# Mutating a nanobody against Nematostella myophilin

A phenylalanine on one of the target's helices was the landmark of this site, with side chains from the nanobody's framework, CDR1 and CDR3 gathered around it. The target was myophilin isoform X2 from Nematostella vectensis, and the binder was a 118-residue VHH. Every structure and binding outcome here came from computation rather than experiment.

Target sequence: MRVKTRSRAESYFASKCHYHIYACQNTLKSGVVLCKLANAIQPGAIKKINNAKMNFMMMENIENFCNFVQTKGVASQYQFVTIDLFEGKNMHQVLITLNDLKNQTEKL

Starting nanobody: QVKLEESGGGLVQAGGSLRLSCAASGRTSGIGLMGWFRQTPGKERELVAAIFIRDGGTHYADSVKGRFTISRDNAKSTVYLQMNSLKPEDTAVYYCAAAITGESEDYWGPGTQVTVSS

Modelled complex:
Amino acid sequence: MRVKTRSRAESYFASKCHYHIYACQNTLKSGVVLCKLANAIQPGAIKKINNAKMNFMMMENIENFCNFVQTKGVASQYQFVTIDLFEGKNMHQVLITLNDLKNQTEKL
Amino acid sequence: QVKLEESGGGLVQAGGSLRLSCAASGRTSGIGLMGWFRQTPGKERELVAAIFIRDGGTHYADSVKGRFTISRDNAKSTVYLQMNSLKPEDTAVYYCAAAITGESEDYWGPGTQVTVSS
């Protein structure tokens, strides 16, 4: 029996991101999945999710998610910056952020 | 209600340098990302460089890496594009763009012409 409250974005993290770092970057690079996760946690948190393929729009999506993370009590040492994900420069930090975001939002 | 205004464009010979400035005014406190785009007639705008206001991170198009540098003045809402080793193919109208964190619409400047002669 499947738990119906689990978001699609949470399912991605449980099944893909913890085990396949490069597949995780490709899946997350546009920022769409991350913004959907934010809106699943807090409806309306991110007003518009850019679905365009332009790099600037992808970076906007990721930056909006990073701002959301900051508002949810994730301490700065656990936060990632947009270039960590967009250029793949520190995917480990991205995963640290997602894990701490999960911990912070499960306390609610 | 952000106004962007570019300056520093002009005519320069190949191999030369120009520095573009983009001054933001109005409600600038929410800007999280600024960038430079360029456009030639009949083509789509292309991203040249971007800077993240929160952490100072930068991104460059492959065609300009090592030649162009984006930076900002921490005390002012101004970003710069230092363009070195200019080539005729860099000839374009250069636009400044800004994104407010949490808003869906981007703000654009009117553009400044850069012409690189051979």
């Amino acid at each position: 029996m499947r738990v119906k409250t689990r978001s699609r974005a949470e399912s991605y993290f449980a099944s893909k991101c913890h085990y396949h770092i490069y597949a995780c970057q490709n899946t997350l690079k546009s920022g769409v999945v991350l913004c959907k996760l934010a809106n699943a946690i807090q409806p309306g948190a991110i007003k518009k999710i850019n679905n365009a393929k332009m790099n600037f729009m992808m970076m906007e999506n990721i930056e909006n998610f990073c701002n959301f993370v900051q508002t949810k009590g994730v301490a700065s040492q656990y936060q990632f910056v947009t270039i960590d994900l967009f250029e793949g420069k520190n995917m480990h930090q991205v995963l640290i952020t997602l894990n701490d975001l999960k911990n912070q939002t499960e306390k609610l | 209600q952000v106004k962007l205004e570019e300056s520093g464009g002009g005519l320069v010979q190949a191999g030369g340098s120009l520095r573009l400035s983009c001054a933001a005014s109005g409600r600038t406190s929410g800007i999280g990302l600024m960038g430079w785009f360029r456009q030639t007639p009949g083509k789509e705008r292309e991203l040249v460089a971007a800077i993240f206001i929160r952490d100072g991170g930068t991104h460059y198009a492959d065609s300009v890496k090592g030649r162009f540098t984006i930076s900002r003045d921490n005390a002012k809402s101004t970003v710069y594009l230092q363009m070195n080793s200019l080539k005729p193919e860099d000839t374009a109208v250069y636009y400044c763009a800004a994104a407010i964190t949490g808003e869906s619409e981007d703000y654009w400047g009117p553009g400044t012409q850069v012409t690189v002669s051979s």

Numbering runs sequentially along each chain, without an antibody scheme. That phenylalanine, target Phe56, initially touched binder Leu33, Phe37, Leu47 and Ala99. CDR2 lay against target Met59, Glu63 and the stretch from Val81 to Glu87, while CDR3 reached target Lys48, Asn64 and Asn67. Each round made one mutation in the best design so far, called the reference.

## Round 1: Phe52Leu

Judged against the starting design, Phe52Leu in CDR2 improved predicted binding. Leucine kept the ring's contacts with target Met59, Thr82 and Ile83 and also touched Glu63. A smaller, branched hydrophobe may have fitted this patch more comfortably. The mutant became the reference.

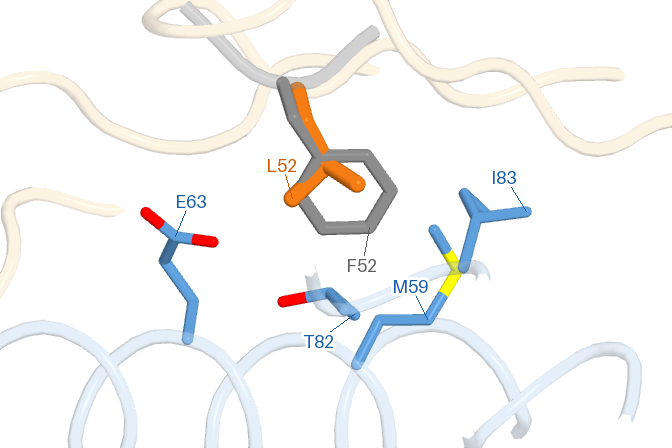
Phe52Leu, with the old side chain in gray, the new one in orange, and target Met59, Glu63, Thr82 and Ile83 in blue. Throughout, dashed lines are the polar contacts of just the one model drawn; some don't hold up in repeat predictions, and the text doesn't count them.

## Round 2: Arg54Gln

The sequence containing Arg54Gln was predicted to bind far more loosely. In the reference, this CDR2 arginine formed a salt bridge with target Glu63. The mutant could not be placed reliably on the target, plausibly because glutamine can hydrogen-bond but offers no positive charge. Arginine stayed.

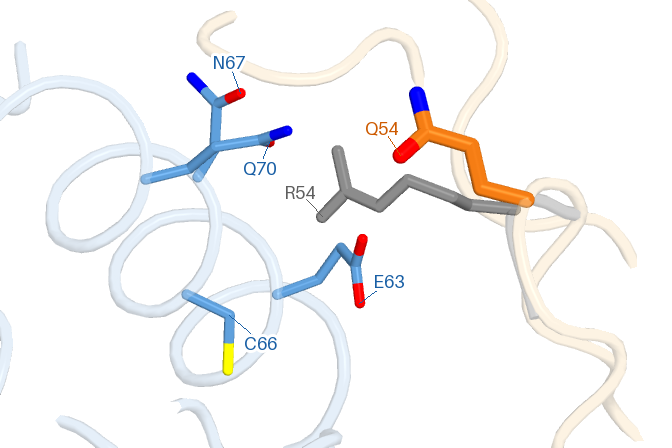
Arg54Gln laid onto the reference pose, with target Glu63, Cys66, Asn67 and Gln70.

## Round 3: Arg54His

Computed binding after Arg54His was much weaker, again without a trustworthy pose. Histidine is shorter than arginine and mostly uncharged at neutral pH. Together, the two rejected substitutions suggested that pairing with target Glu63 called for charge and reach, beyond simple polarity.

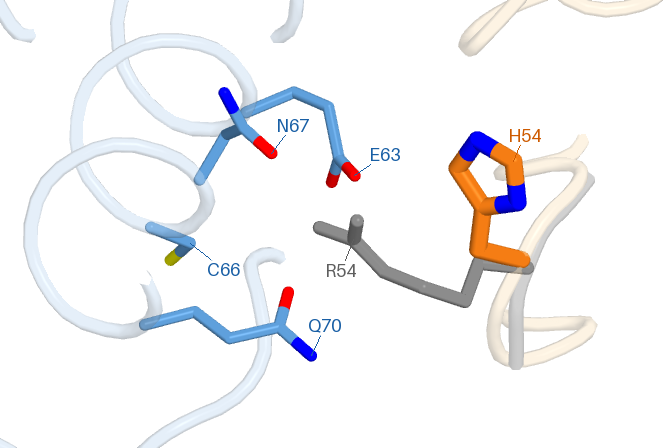
Arg54His overlaid on the reference pose, beside target Glu63, Cys66, Asn67 and Gln70.

## Round 4: Thr58Met

Following Thr58Met in CDR2, the modelled complex showed severely impaired binding. Threonine had only grazed target Ile83 and Glu87, and methionine did the same, so the contacts did not explain the drop. The mutation was discarded.

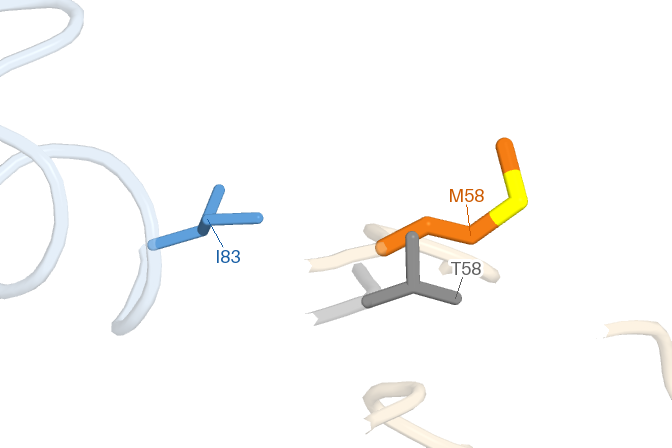
Thr58Met next to target Ile83.

## Round 5: Gly32Ala

Taken on its own, Gly32Ala in CDR1 was predicted to disfavor binding strongly. Glycine had made marginal contact with target Glu63, and the mutant gave no dependable pose. Glycine allows backbone angles that alanine disfavors, so the added methyl may have disturbed the loop. The reference was unchanged.

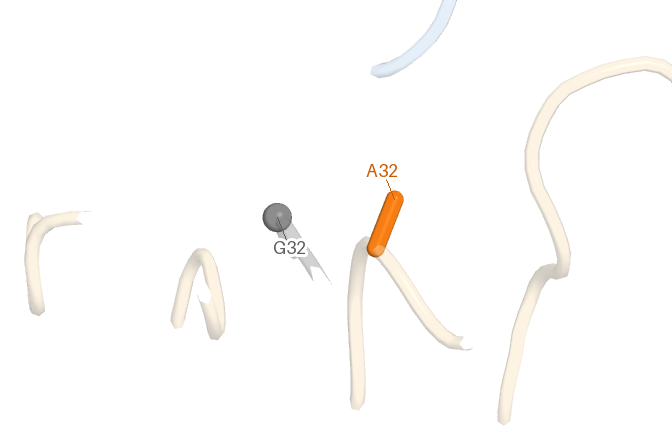
Gly32Ala, with no target residue near enough to be drawn.

## Round 6: Gly102Pro

With Gly102Pro in CDR3, the nanobody was expected to bind far less tightly. The glycine backbone had hydrogen-bonded to target Asn64, whereas the mutant's placement was uncertain. Proline restricts the backbone and lacks an amide hydrogen, and either property could have disrupted that bond. It was not kept.

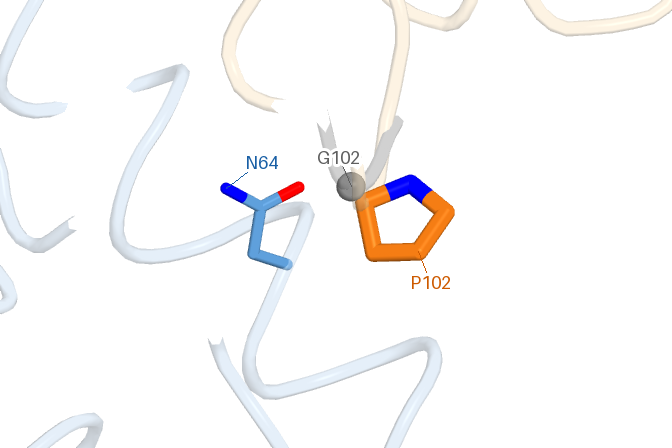
Gly102Pro superimposed on the reference pose, near target Asn64.

## Round 7: His59Ile

Compared with the reference, His59Ile in CDR2 diminished predicted binding. Isoleucine still rested against target Met59 and Phe86 but could not make histidine's hydrogen bond to Glu87, a likely source of the cost. Elsewhere, binder Arg54 gained a hydrogen bond to target Gln70, and binder Leu47 lost contact with target Asn55. Histidine was retained.

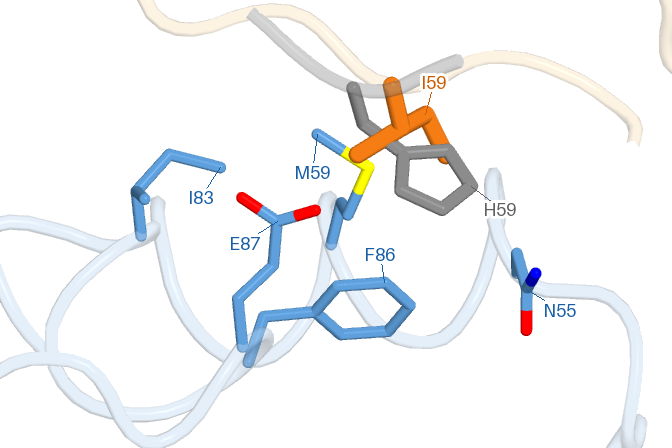
His59Ile among target Asn55, Met59, Ile83, Phe86 and Glu87.

## Round 8: Gly35Thr

The nanobody carrying Gly35Thr in CDR1 bound much more loosely in the prediction. Threonine packed against target Phe56, which glycine had hardly reached. Binder Asp106 also gained contact with that ring, while binder Leu52 lost target Met59. The added bulk may have shifted how Phe56 sat against the nanobody, a reminder that new contacts need not mean a better fit. Glycine stayed.

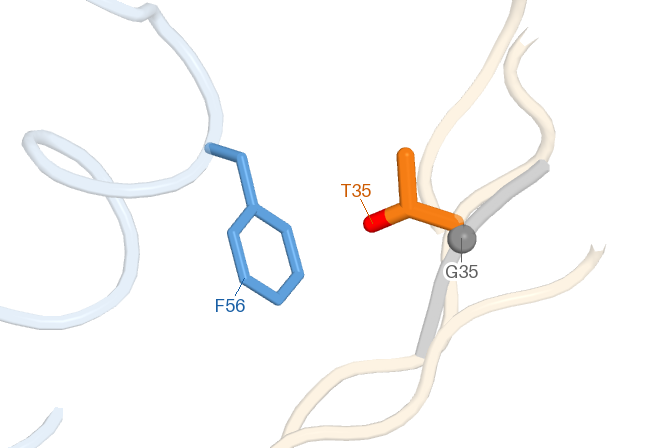
Gly35Thr beside target Phe56.

## Round 9: Gly35Leu

Predicted binding after Gly35Leu was far weaker, and the mutation was dropped. With this larger side chain, no reliable complex emerged. Both results at binder position 35 suggested that glycine left room needed by target Phe56 or by neighboring binder side chains.

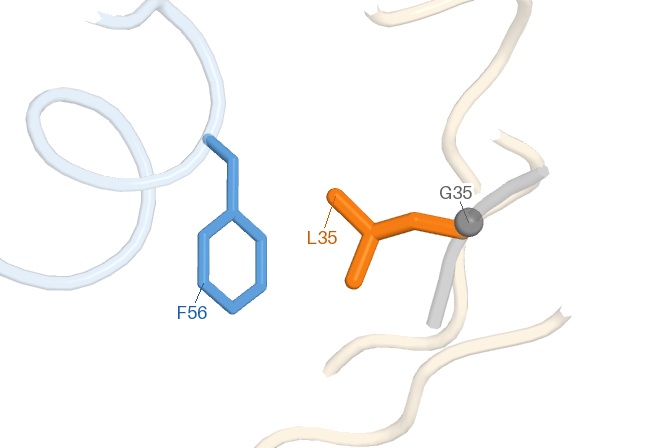
Gly35Leu with target Phe56.

## Round 10: Asp106His

Following Asp106His in CDR3, the complex showed improved computed binding. Aspartate had put a negative charge close to target Glu60. Histidine instead hydrogen-bonded to that glutamate and packed against it and target Met57, although binder Leu52 lost contact with target Met59. Exchanging a repulsion for a compatible polar partner probably accounted for the gain. This became the reference, with Phe52Leu carried along.

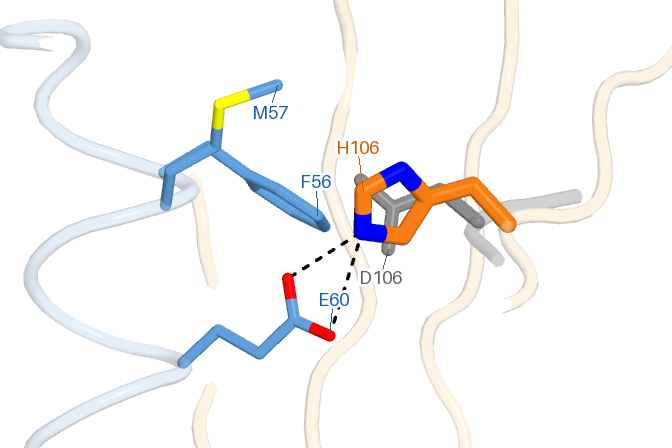
Asp106His with target Phe56, Met57 and Glu60.

## Round 11: His59Met

By itself, His59Met appeared to disfavor binding in the model. In the current reference, binder His59 hydrogen-bonded to target Asn55 and Glu87. Methionine touched target Asn55, Met59 and Phe86 but made neither bond, while binder Leu52 regained target Met59. As with isoleucine, nonpolar packing seemed an inadequate substitute for histidine's hydrogen bonding, and the reference stood.

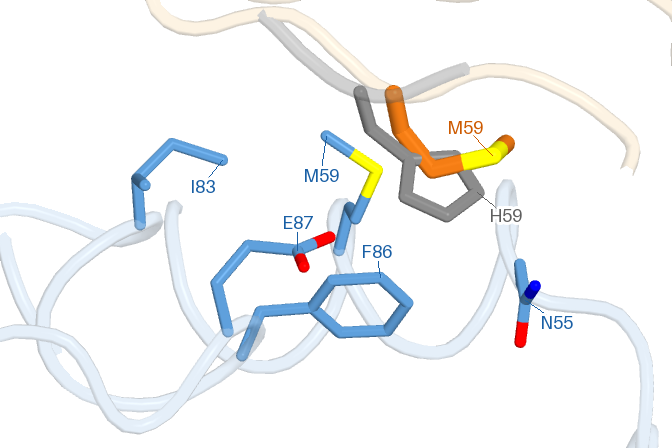
His59Met amid target Asn55, Met59, Ile83, Phe86 and Glu87.

## Round 12: Gly57Ala

With Gly57Ala in CDR2, the binder was predicted to hold the target less tightly. Both residues only brushed target Ile83, and binder Asp55 no longer sat near the like charge of target Glu63, so the contacts offered no explanation. A backbone preference for glycine was one possibility. Alanine was rejected.

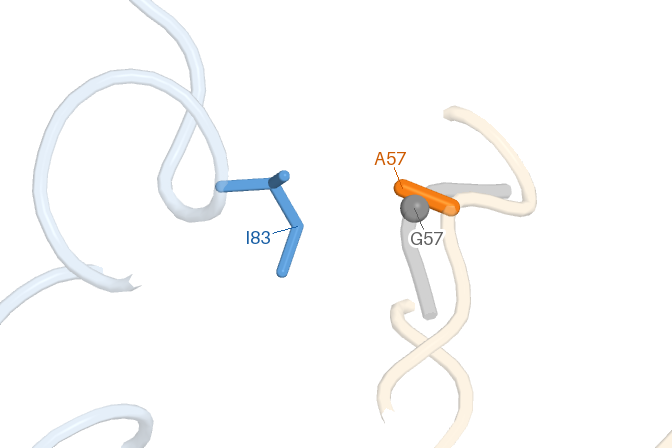
Gly57Ala near target Ile83.

## Round 13: Asp55Met

Relative to the reference, Asp55Met in CDR2 reduced modelled binding. Methionine preserved the contact with target Val81 and removed the negative charge near target Glu63, and binder Leu52 touched target Met59 again. None of that accounted for the loss, though aspartate may have helped shape the loop, as it often does in turns. Aspartate remained.

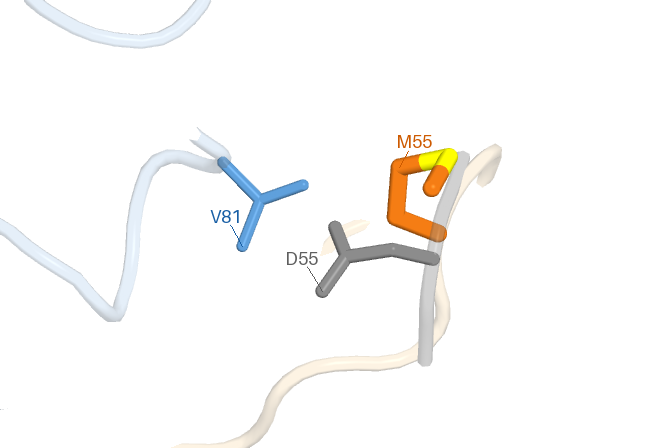
Asp55Met alongside target Val81.

## Round 14: Asp55Phe

The Asp55Phe sequence was computed to bind more loosely and was set aside. Phenylalanine likewise lay against target Val81 and removed the like-charge pairing, with binder Leu52 regaining target Met59. Here, however, binder Arg54 lost its salt bridge to target Glu63. That may have contributed, but methionine had also fared worse without breaking it, pointing to some role for aspartate itself.

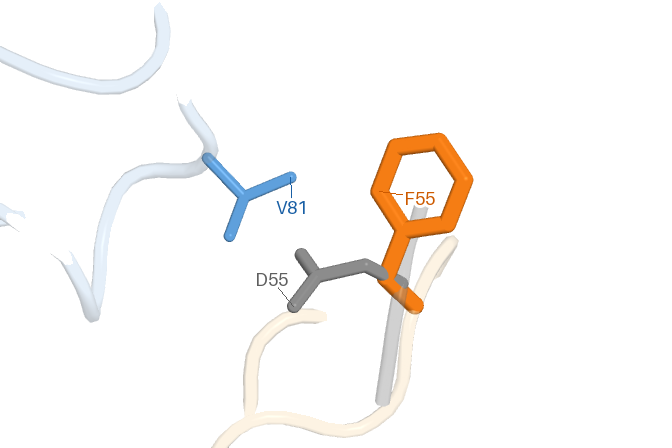
Asp55Phe next to target Val81.

## Round 15: Thr58Leu

Expected binding after Thr58Leu was about the same, so threonine stayed. Leucine, like threonine, scarcely reached target Ile83 and Glu87. That suited a peripheral position but left unexplained why methionine had been so costly in an earlier reference.

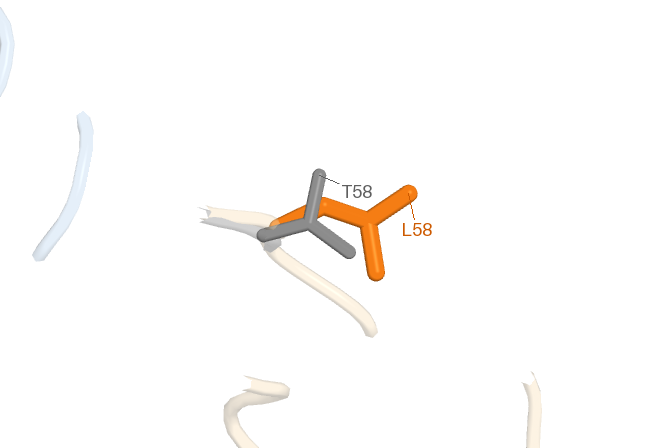
Thr58Leu, with no target residue within drawing range.

## Round 16: Ser104Lys

Following Ser104Lys in CDR3, the complex showed essentially unchanged predicted binding. Lysine kept serine's packing against target Lys48 and added a backbone hydrogen bond to it. Any benefit may have been offset by bringing positive side chains together. Serine was retained.

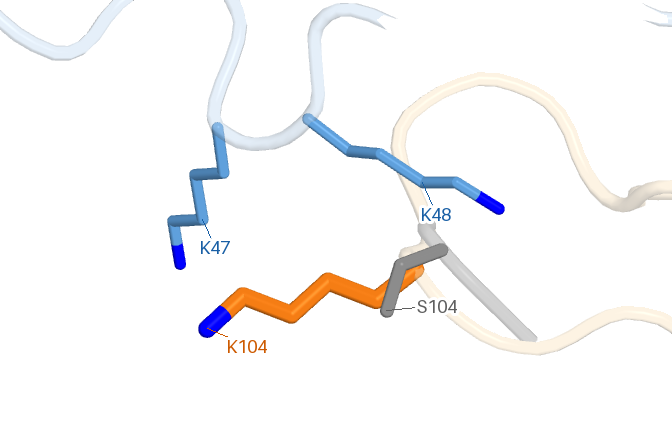
Ser104Lys with target Lys47 and Lys48.

## Round 17: Gly102Phe

Considered alone, Gly102Phe appeared to favor binding in the computation. The backbone hydrogen bond to target Asn64 survived, and a bond formed between the new residue's backbone and that of target Lys47. Phenylalanine also packed against target Asn64, Asn67 and Phe68, while binder Ala50 gained contact with target Phe56.

Unlike proline, phenylalanine keeps an ordinary backbone, which probably let it cover more surface while preserving the existing bond. The mutation joined the reference.

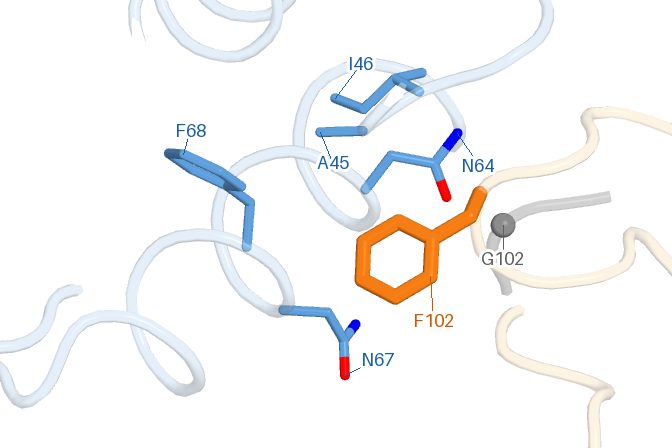
Gly102Phe with target Ala45, Ile46, Asn64, Asn67 and Phe68.

## Round 18: Ala50Arg

With Ala50Arg in CDR2, the nanobody was predicted to bind much less tightly. Alanine had been tucked against target Phe56 and Met59, and the mutant yielded no convincing pose. A long, charged side chain probably found neither room nor a countercharge in that hydrophobic spot. Alanine stayed.

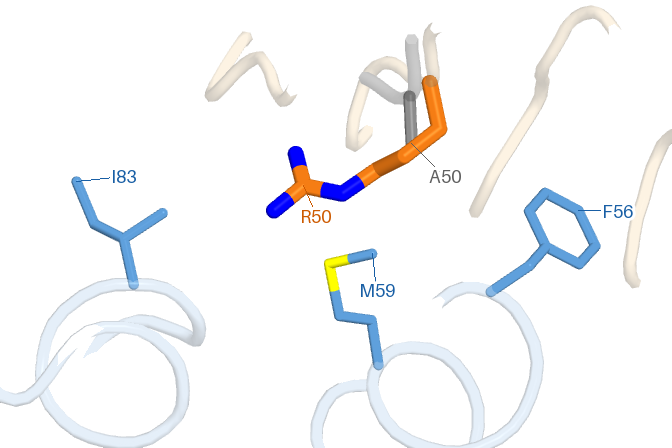
Ala50Arg beside target Phe56, Met59 and Ile83.

## The final design: Phe52Leu, Gly102Phe and Asp106His

The best design came from round 17 and carried these three mutations. Its predicted binding was far better than that of the starting nanobody, and its interface was modelled with confidence.

Final nanobody: QVKLEESGGGLVQAGGSLRLSCAASGRTSGIGLMGWFRQTPGKERELVAAILIRDGGTHYADSVKGRFTISRDNAKSTVYLQMNSLKPEDTAVYYCAAAITFESEHYWGPGTQVTVSS

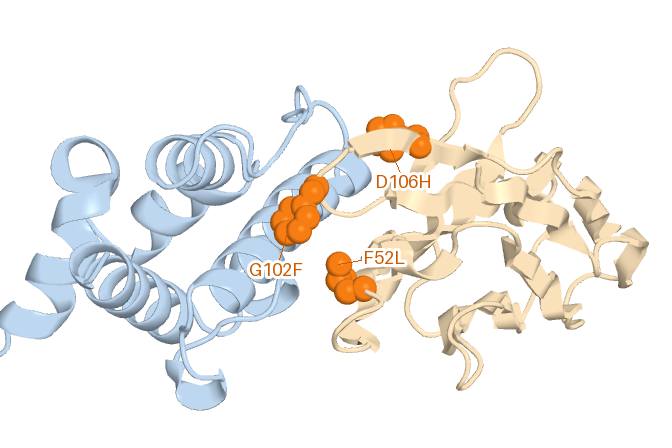
The whole final complex, with the target in pale blue, the binder in pale orange, and binder Leu52, Phe102 and His106 as orange spheres.

## What this target wants from a binder

The predictions favored an uncrowded hydrophobic seat for target Phe56, formed by binder Leu33, Phe37, Leu47, Ala50 and Ala99, with Gly35 leaving space. Of these, only positions 35 and 50 were varied, and both did best small. Binder position 52 preferred leucine to phenylalanine against target Thr82 and Ile83, whereas position 102 benefited from an aromatic ring near target Phe68, with its backbone free to hydrogen-bond.

The target's glutamates were best met by complementary partners: binder Arg54 for a salt bridge to Glu63, binder His59 for a hydrogen bond to Glu87, and binder His106, in place of an acid, for one to Glu60.

On the binder, the predictions argued against proline at 102, arginine at 50, hydrophobic replacements for Asp55 or His59, and enlarging Gly32, Gly35 or Gly57. Lysine at 104 and leucine at 58 offered no clear gain, and methionine at 58 was strongly disfavored despite hardly touching the target.